# Redesigning a minibinder against a Regulator of ribonuclease activity B domain

The target was a Regulator of ribonuclease activity B domain-containing protein from Gammaproteobacteria.

Target sequence: MNFPDDTDGDVLRSLDESGFDFSKPTTIDFNIDFVSWPPHPDAISKLKEFAGAVEIYEPDEEYSGYVLFNIHQILSYELVIDTQENVTTLMAEYGGVCESWGVFS

Starting minibinder: MSPDDKILSARLDEDDNVEVVLRVGGEIVTMVVFIDPDGGRYAVMHASLPAAELRERFSLAEIARYAAARYEELLEERRRAR

Structure prediction before any mutation:
């Protein structure tokens, strides 16, 4: 498969090389980092409207807090790019950014 | 997550992916994680347990953050060993 030569494309290329099945839906995690903690309650409400459910991971001594949602769809470059862009736009007024994602193979 | 579930260690494999070792309910589980150090992207490859079971016990983002932190340290260690 042909993937762009960027960060998201590199992950997708590694999955392809390991035999990942791009023809079947999979669970895709998206992570949102916030400039301050906790995120505004309205941010959480909007994310739940977008994704149905979210998981909130409180900060600790080692790691910043973050919010996670997932979707169950066919994995593609366009999906991960569009999802990150749409969620970042939605969260921008709350200081949120979606710039990490992952799958489990 | 039970107190028996824990991320134990990480090392670089032959392809510079991160091999992470976990304890899951008294068992040792190894997985290979591709981490982009700049973007926080991750993929869990070659896990020894089914994906659904791992998702019930761990946040995959937590594992990826651990691997990313170790990745930079492990690359520096290899550079010095040359």

All structures and shifts in binding described here are computational predictions, not laboratory observations.

## Design 1: V44I

Val44, in the binder's fourth strand, lay against target Phe104 and made backbone hydrogen bonds to Val103 and Ser105. Changing it to isoleucine left predicted affinity about level, so the starting design remained the baseline. Ile44 held no consistent contact with the target, which leaves the neutral result unexplained.

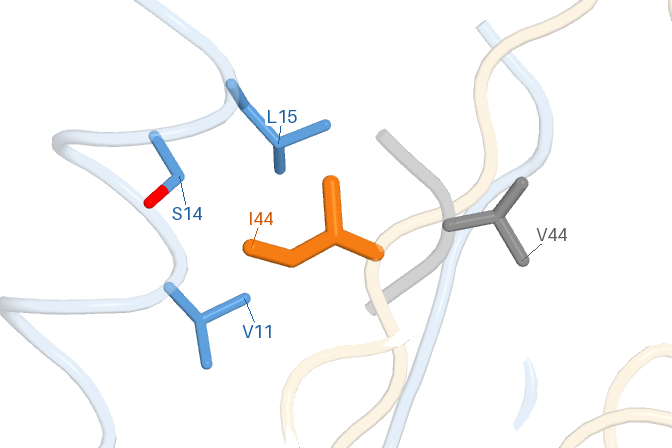
V44I near target Val11, Ser14 and Leu15, with the old binder overlaid on the new pose (old side chain gray, new one orange, target residues blue). Dashes in these pictures mark polar contacts in a single prediction; the text goes by what most predictions agree on, which may be fewer bonds.

## Design 2: R55V

Arg55, in the binder's first helix, formed a salt bridge with target Asp29, hydrogen-bonded to the Thr27 backbone and touched Phe104. With valine there, predicted affinity fell, and the change was dropped. The variant could not be placed reliably on the target, but a short, uncharged side chain presumably cannot replace arginine's polar links.

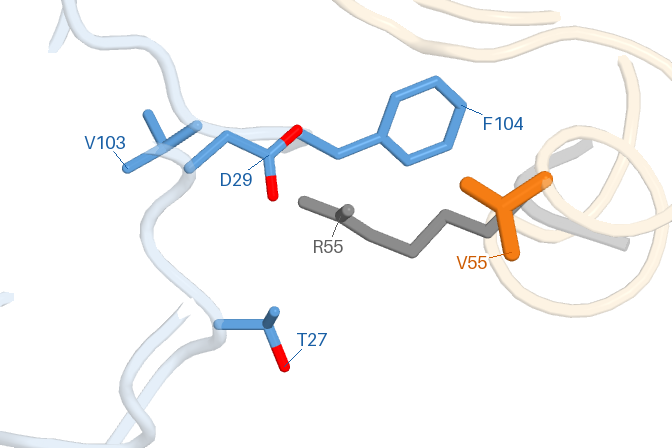
R55V overlaid on the earlier pose, beside target Thr27, Asp29 and Phe104.

## Design 3: M45V

The binder's Met45, on the fourth strand, rested against target Ser14. Shortening it to valine was predicted to be tolerated, and the baseline stood. Val45 found no lasting partner, suggesting that the serine contact had contributed little.

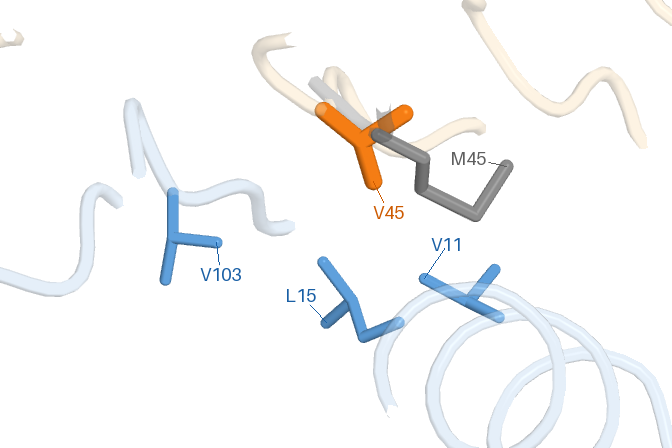
M45V near target Val11, Leu15 and Val103, with the old binder overlaid on the new pose.

## Design 4: G40K

Gly40, in the binder loop leading into the fourth strand, only grazed target Ser100 and Trp101. With lysine in its place, predicted affinity rose sharply, and G40K entered the baseline.

Lys40 lay along target Glu99 and Ser100, forming a salt bridge with the glutamate, while its backbone hydrogen-bonded to Ser100 and Trp101. The gain probably came from pairing opposite charges and extending the backbone bonding along the target's strand.

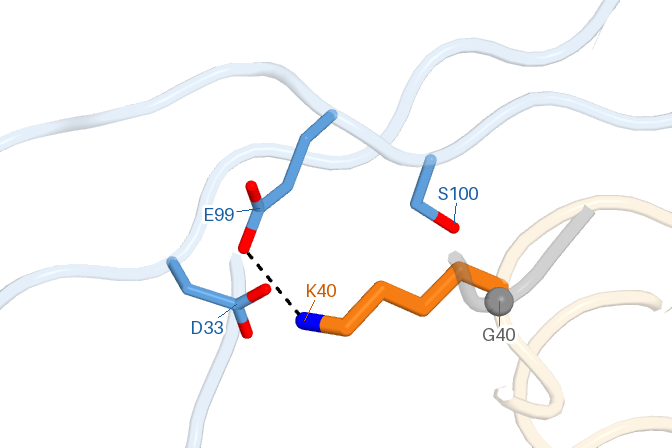
G40K with target Asp33, Glu99 and Ser100.

## Design 5: Y42F

In the baseline, Tyr42 on the binder's fourth strand hydrogen-bonded to target Asn31, sat against Trp101 and Gly102, and paired its backbone with Trp101 and Val103. Phenylalanine, which lacks only the hydroxyl, was predicted to be damaging and was not kept.

The ring's packing survived, but the bonds to target Asn31 and Val103 disappeared. The hydroxyl may both supply a polar contact and help keep the strands aligned.

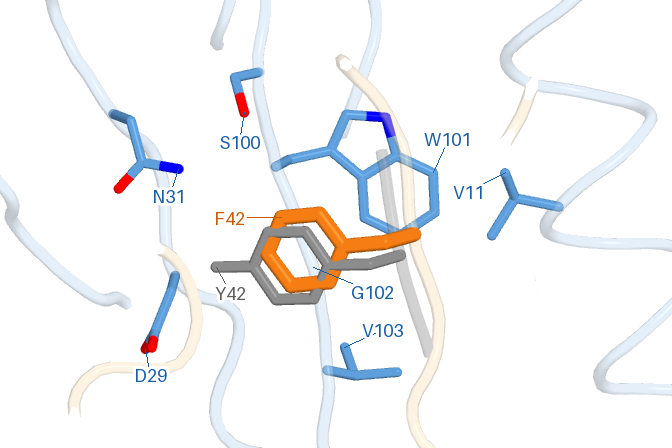
Y42F among target Asn31, Trp101, Gly102 and Val103.

## Design 6: A61R

Ala61, in the binder's second helix, touched target Tyr66. Arginine raised predicted affinity and joined G40K in the baseline.

Arg61 kept the tyrosine contact, reached target Asn31 and formed a salt bridge with Asp33, while binder Arg65 lost its own bridge to that aspartate. The longer side chain likely helped by covering more surface while still matching the negative charge.

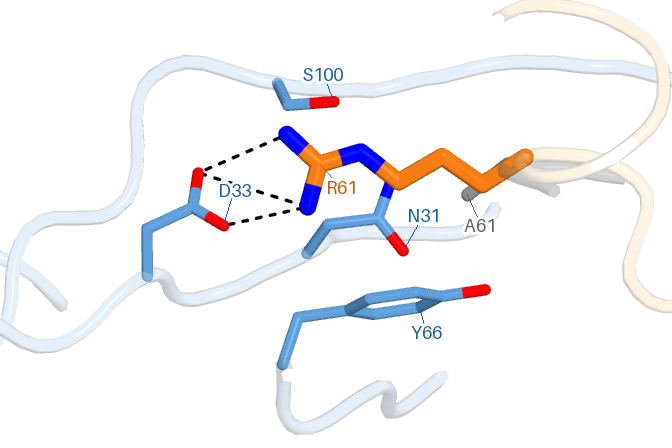
A61R with target Asn31, Asp33 and Tyr66.

## Design 7: A43M

The small Ala43, on the binder's fourth strand, nestled against target Leu15. Methionine was predicted to be severely damaging, so alanine stayed. No dependable bound arrangement emerged. One plausible reading is that the space between the target's helix and strand cannot take a long side chain.

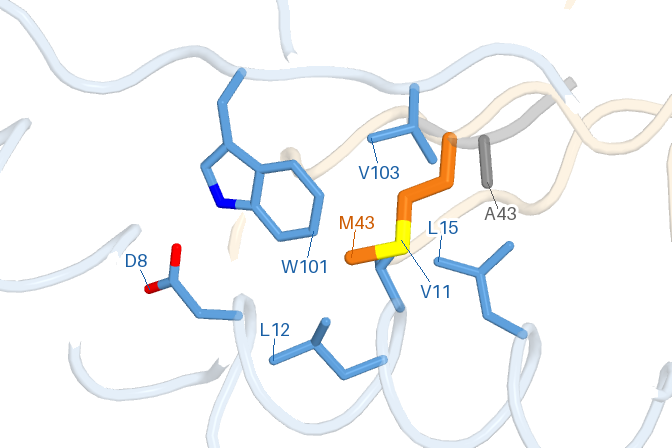
A43M overlaid on the earlier pose, among target Val11, Leu12, Leu15, Trp101 and Val103.

## Design 8: H46N

Further along that binder strand, His46 made only glancing contact with target Ser18 and Ser105. Predicted affinity held steady with asparagine, and the baseline was unchanged. Asn46 merely brushed target Ser105, consistent with a peripheral position where neither side chain does much.

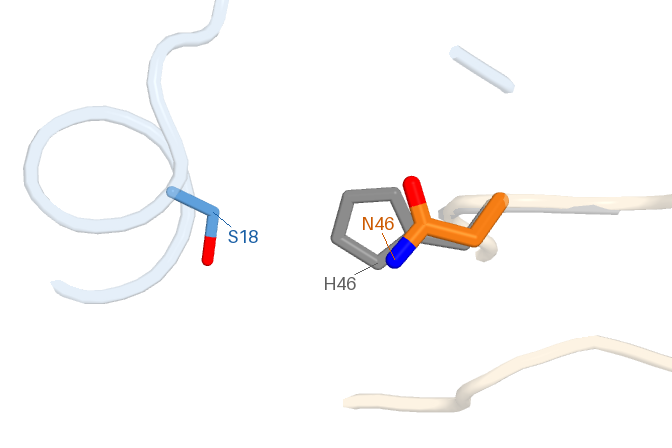
H46N beside target Ser18.

## Design 9: P50M

Pro50, in the loop before the binder's first helix, lightly touched target Phe104. Replacing it with methionine sent predicted affinity down steeply, and the change was discarded.

Met50 had no stable target contact, and binder Arg41 lost its hydrogen bonds to target Gln84 and Glu99. The local contacts do not explain so large a fall; proline's rigidity may help position the neighboring strand and helix.

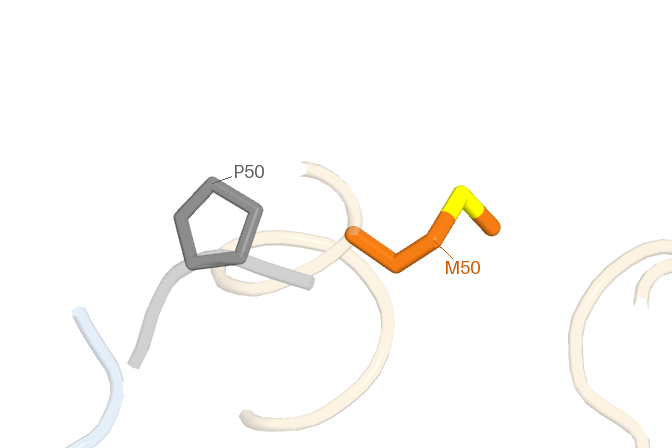
P50M with the old binder overlaid on the new pose and no target residue near enough to draw.

## Design 10: D36A

The binder's loop residue Asp36 leaned on target Thr7. Trimming it to alanine was predicted to be advantageous, and D36A was carried forward.

Ala36 only skimmed target Thr7 and Val11. However, binder Phe34 traded its contact with target Ser18 for Asp10 and Val11, and binder Asp38 gained a hydrogen bond to Thr7. Removing a negative charge near the target's Asp8 and Asp10 may have eased repulsion.

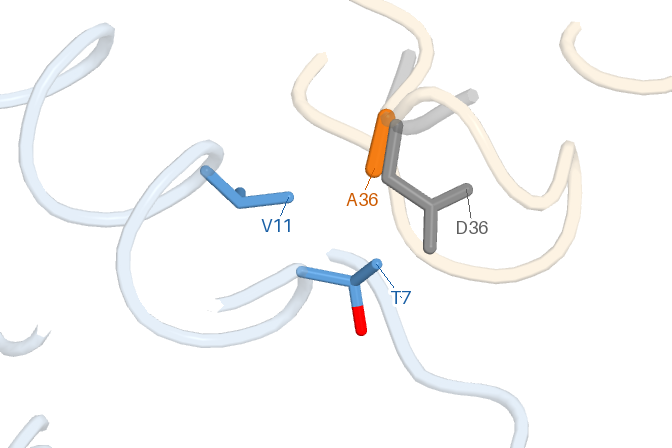
D36A with target Thr7 and Val11.

## Design 11: K40R

The binder's loop residue Lys40 paired with target Glu99 and made backbone hydrogen bonds to Ser100 and Trp101. Arginine was predicted to be tolerated without a clear benefit, so lysine remained. Arg40 preserved those links and added a salt bridge to target Asp33. That aspartate already had a partner in binder Arg61, perhaps limiting the value of another.

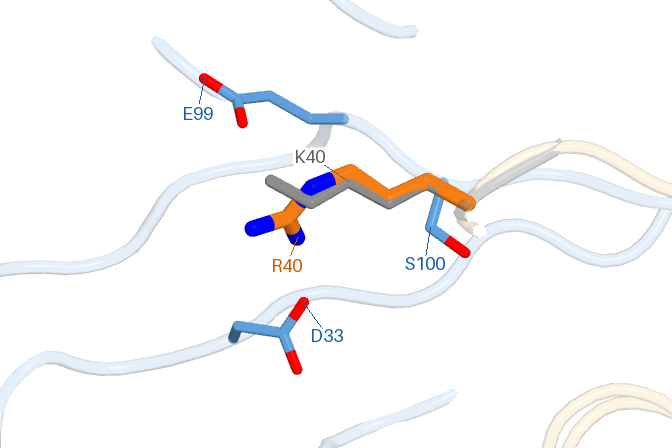
K40R with target Asp33, Glu99 and Ser100.

## Design 12: A36R+R55V

This design put arginine at the binder's loop residue Ala36, which skimmed target Thr7 and Val11, and valine at helical Arg55, which engaged target Thr27, Asp29 and Phe104. Predicted affinity fell heavily, and neither change was kept.

Arg36 formed a salt bridge with target Asp10, but Val55 held no persistent contact, and the contacts gained with D36A vanished. R55V alone had been unfavorable earlier and probably contributed, though the share due to A36R is unknown.

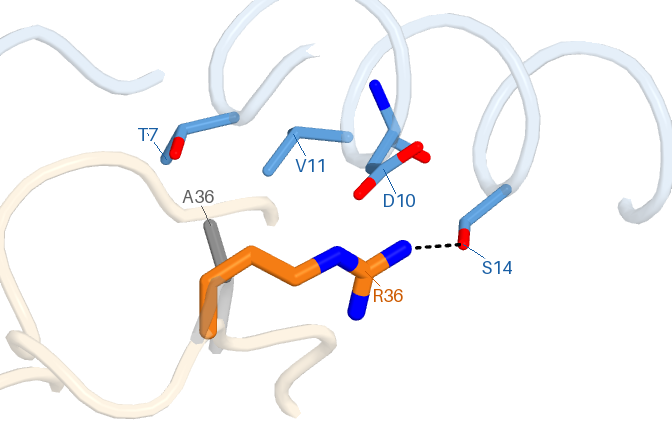
A36R with target Thr7, Asp10, Val11 and Ser14.

## Design 13: R55N+R65S

Here binder Arg55, the partner of target Asp29, became asparagine. Binder Arg65, which lay in the second helix against target Tyr63 and Tyr66 and bonded to the Ser64 backbone, became serine. The pair was predicted to be damaging and was set aside.

Asn55 made no sustained contact, and Ser65 retained only target Tyr63. Lost reach and positive charge are likely causes, but the two effects cannot be separated.

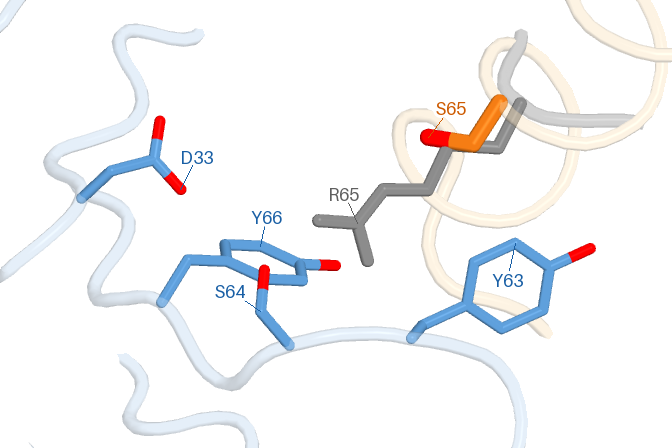
R65S with target Asp33, Tyr63, Ser64 and Tyr66.

## Design 14: Y42N

Binder Tyr42, still bonded to target Asn31 and lying along Trp101 to Val103, was changed to asparagine. The result was a large fall in predicted affinity, and tyrosine was retained.

Asn42 kept only the backbone bond to target Trp101. Since phenylalanine had preserved the packing and cost less against its own baseline, both the ring and the hydroxyl appear to matter.

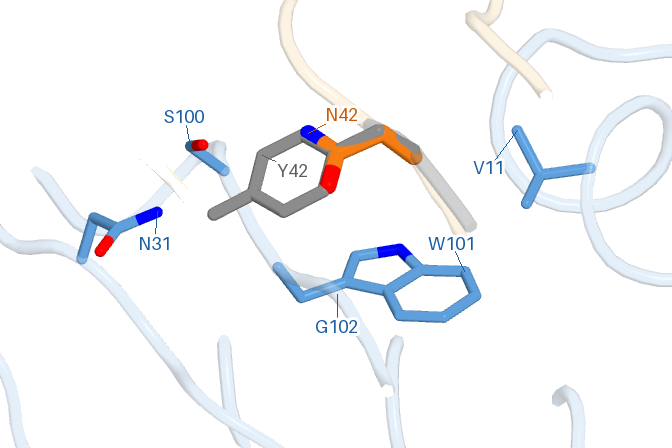
Y42N among target Asn31, Trp101 and Gly102.

## Design 15: V44I+M45L

Two neighbors on the binder's fourth strand changed together. Val44, which touched target Phe104 and paired with the Val103 and Ser105 backbones, became isoleucine. Met45, now against target Leu15 and Ser105, became leucine. Predicted affinity rose, and both entered the baseline.

Ile44 kept valine's contacts, Leu45 touched only target Leu15, and binder Arg65 regained its salt bridge to target Asp33. A better hydrophobic fit is plausible. V44I alone had been neutral, but on a different baseline, so neither change can take sole credit.

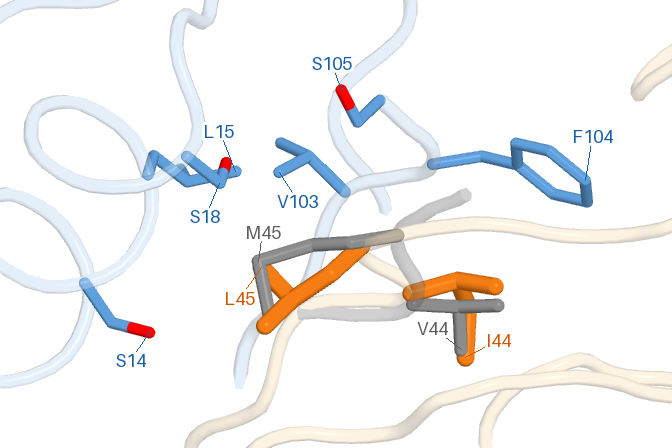
V44I+M45L with target Leu15, Val103, Phe104 and Ser105.

## Design 16: A51E

Ala51, in the binder's first helix, sat against target Phe104. Glutamate was predicted to be advantageous, and this design became the baseline.

Glu51 touched the same ring without forming a salt bridge, while binder Lys40 lost its backbone bond to target Trp101 and binder Leu45 lost contact with Leu15. These contacts do not account for the gain.

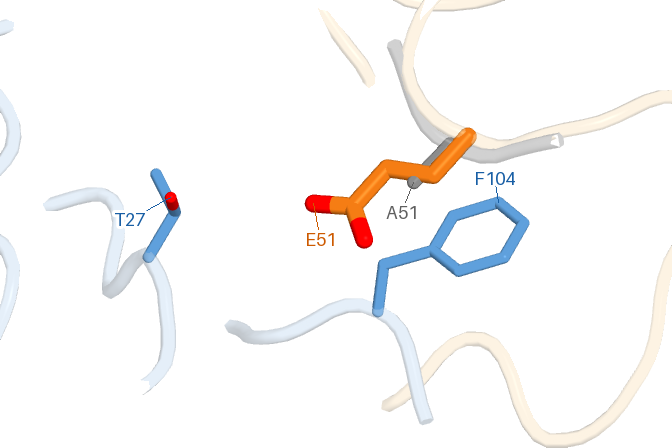
A51E with target Thr27 and Phe104.

## Design 17: R41K

Arg41, on the binder's fourth strand, formed a salt bridge with target Asp8, hydrogen-bonded to Gln84 and the Glu99 backbone, and touched Thr7 and Trp101. Lysine left predicted affinity essentially unchanged and was not adopted.

Lys41 lost the bond to target Gln84 but gained one to Thr7 and kept the Asp8 bridge. A long, positive side chain of either kind seems sufficient.

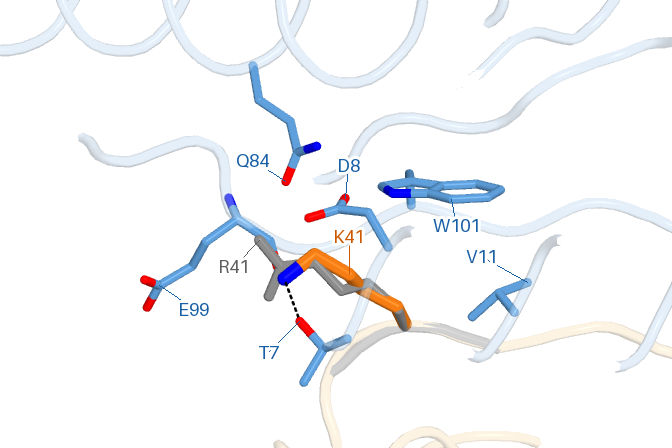
R41K among target Thr7, Asp8, Gln84, Glu99 and Trp101.

## D36A+G40K+V44I+M45L+A51E+A61R

Design 16, carrying these six changes, was the best overall. Its interface was modelled with confidence, and its predicted affinity was far above that of the starting design.

Final sequence: MSPDDKILSARLDEDDNVEVVLRVGGEIVTMVVFIAPDGKRYAILHASLPEAELRERFSLREIARYAAARYEELLEERRRAR

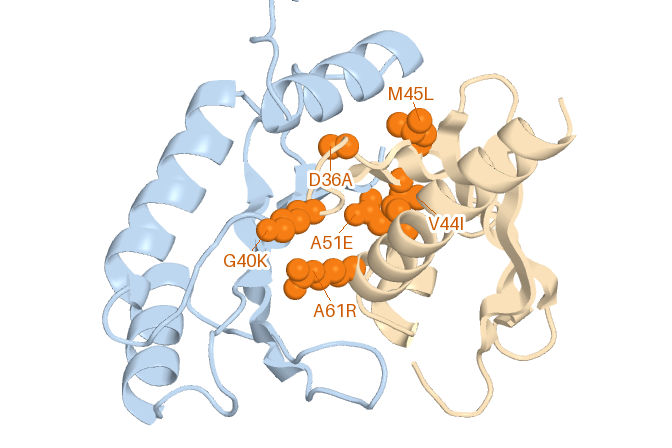
The whole final complex, with the target pale blue, the binder pale orange and the changed side chains as orange spheres.

## What this target wants from a binder

The predictions favor a binder strand that pairs with the target's backbone from Trp101 to Ser105, with tyrosine at binder position 42 and a small alanine at 43. Hydrophobic side chains suit 44 and 45. In the final model, binder Ile44, Ala47, Glu51, Leu54 and Leu60 gathered around target Phe104, while binder Phe34 covered the target's helix.

Around that core, the predictions favor long, positive side chains facing the target's acids: lysine or arginine at 40 for Glu99 and at 41 for Asp8, and arginine at 55 for Asp29 and at 61 for Asp33. Positive charge was not a universal rule, since glutamate outperformed alanine at 51. At 36, alanine was preferred to aspartate.

The predictions argue against adding bulk at binder position 43, stripping Tyr42 of its hydroxyl or ring, shortening Arg55, or trading Pro50 for a flexible residue such as methionine, even though that proline hardly met the target.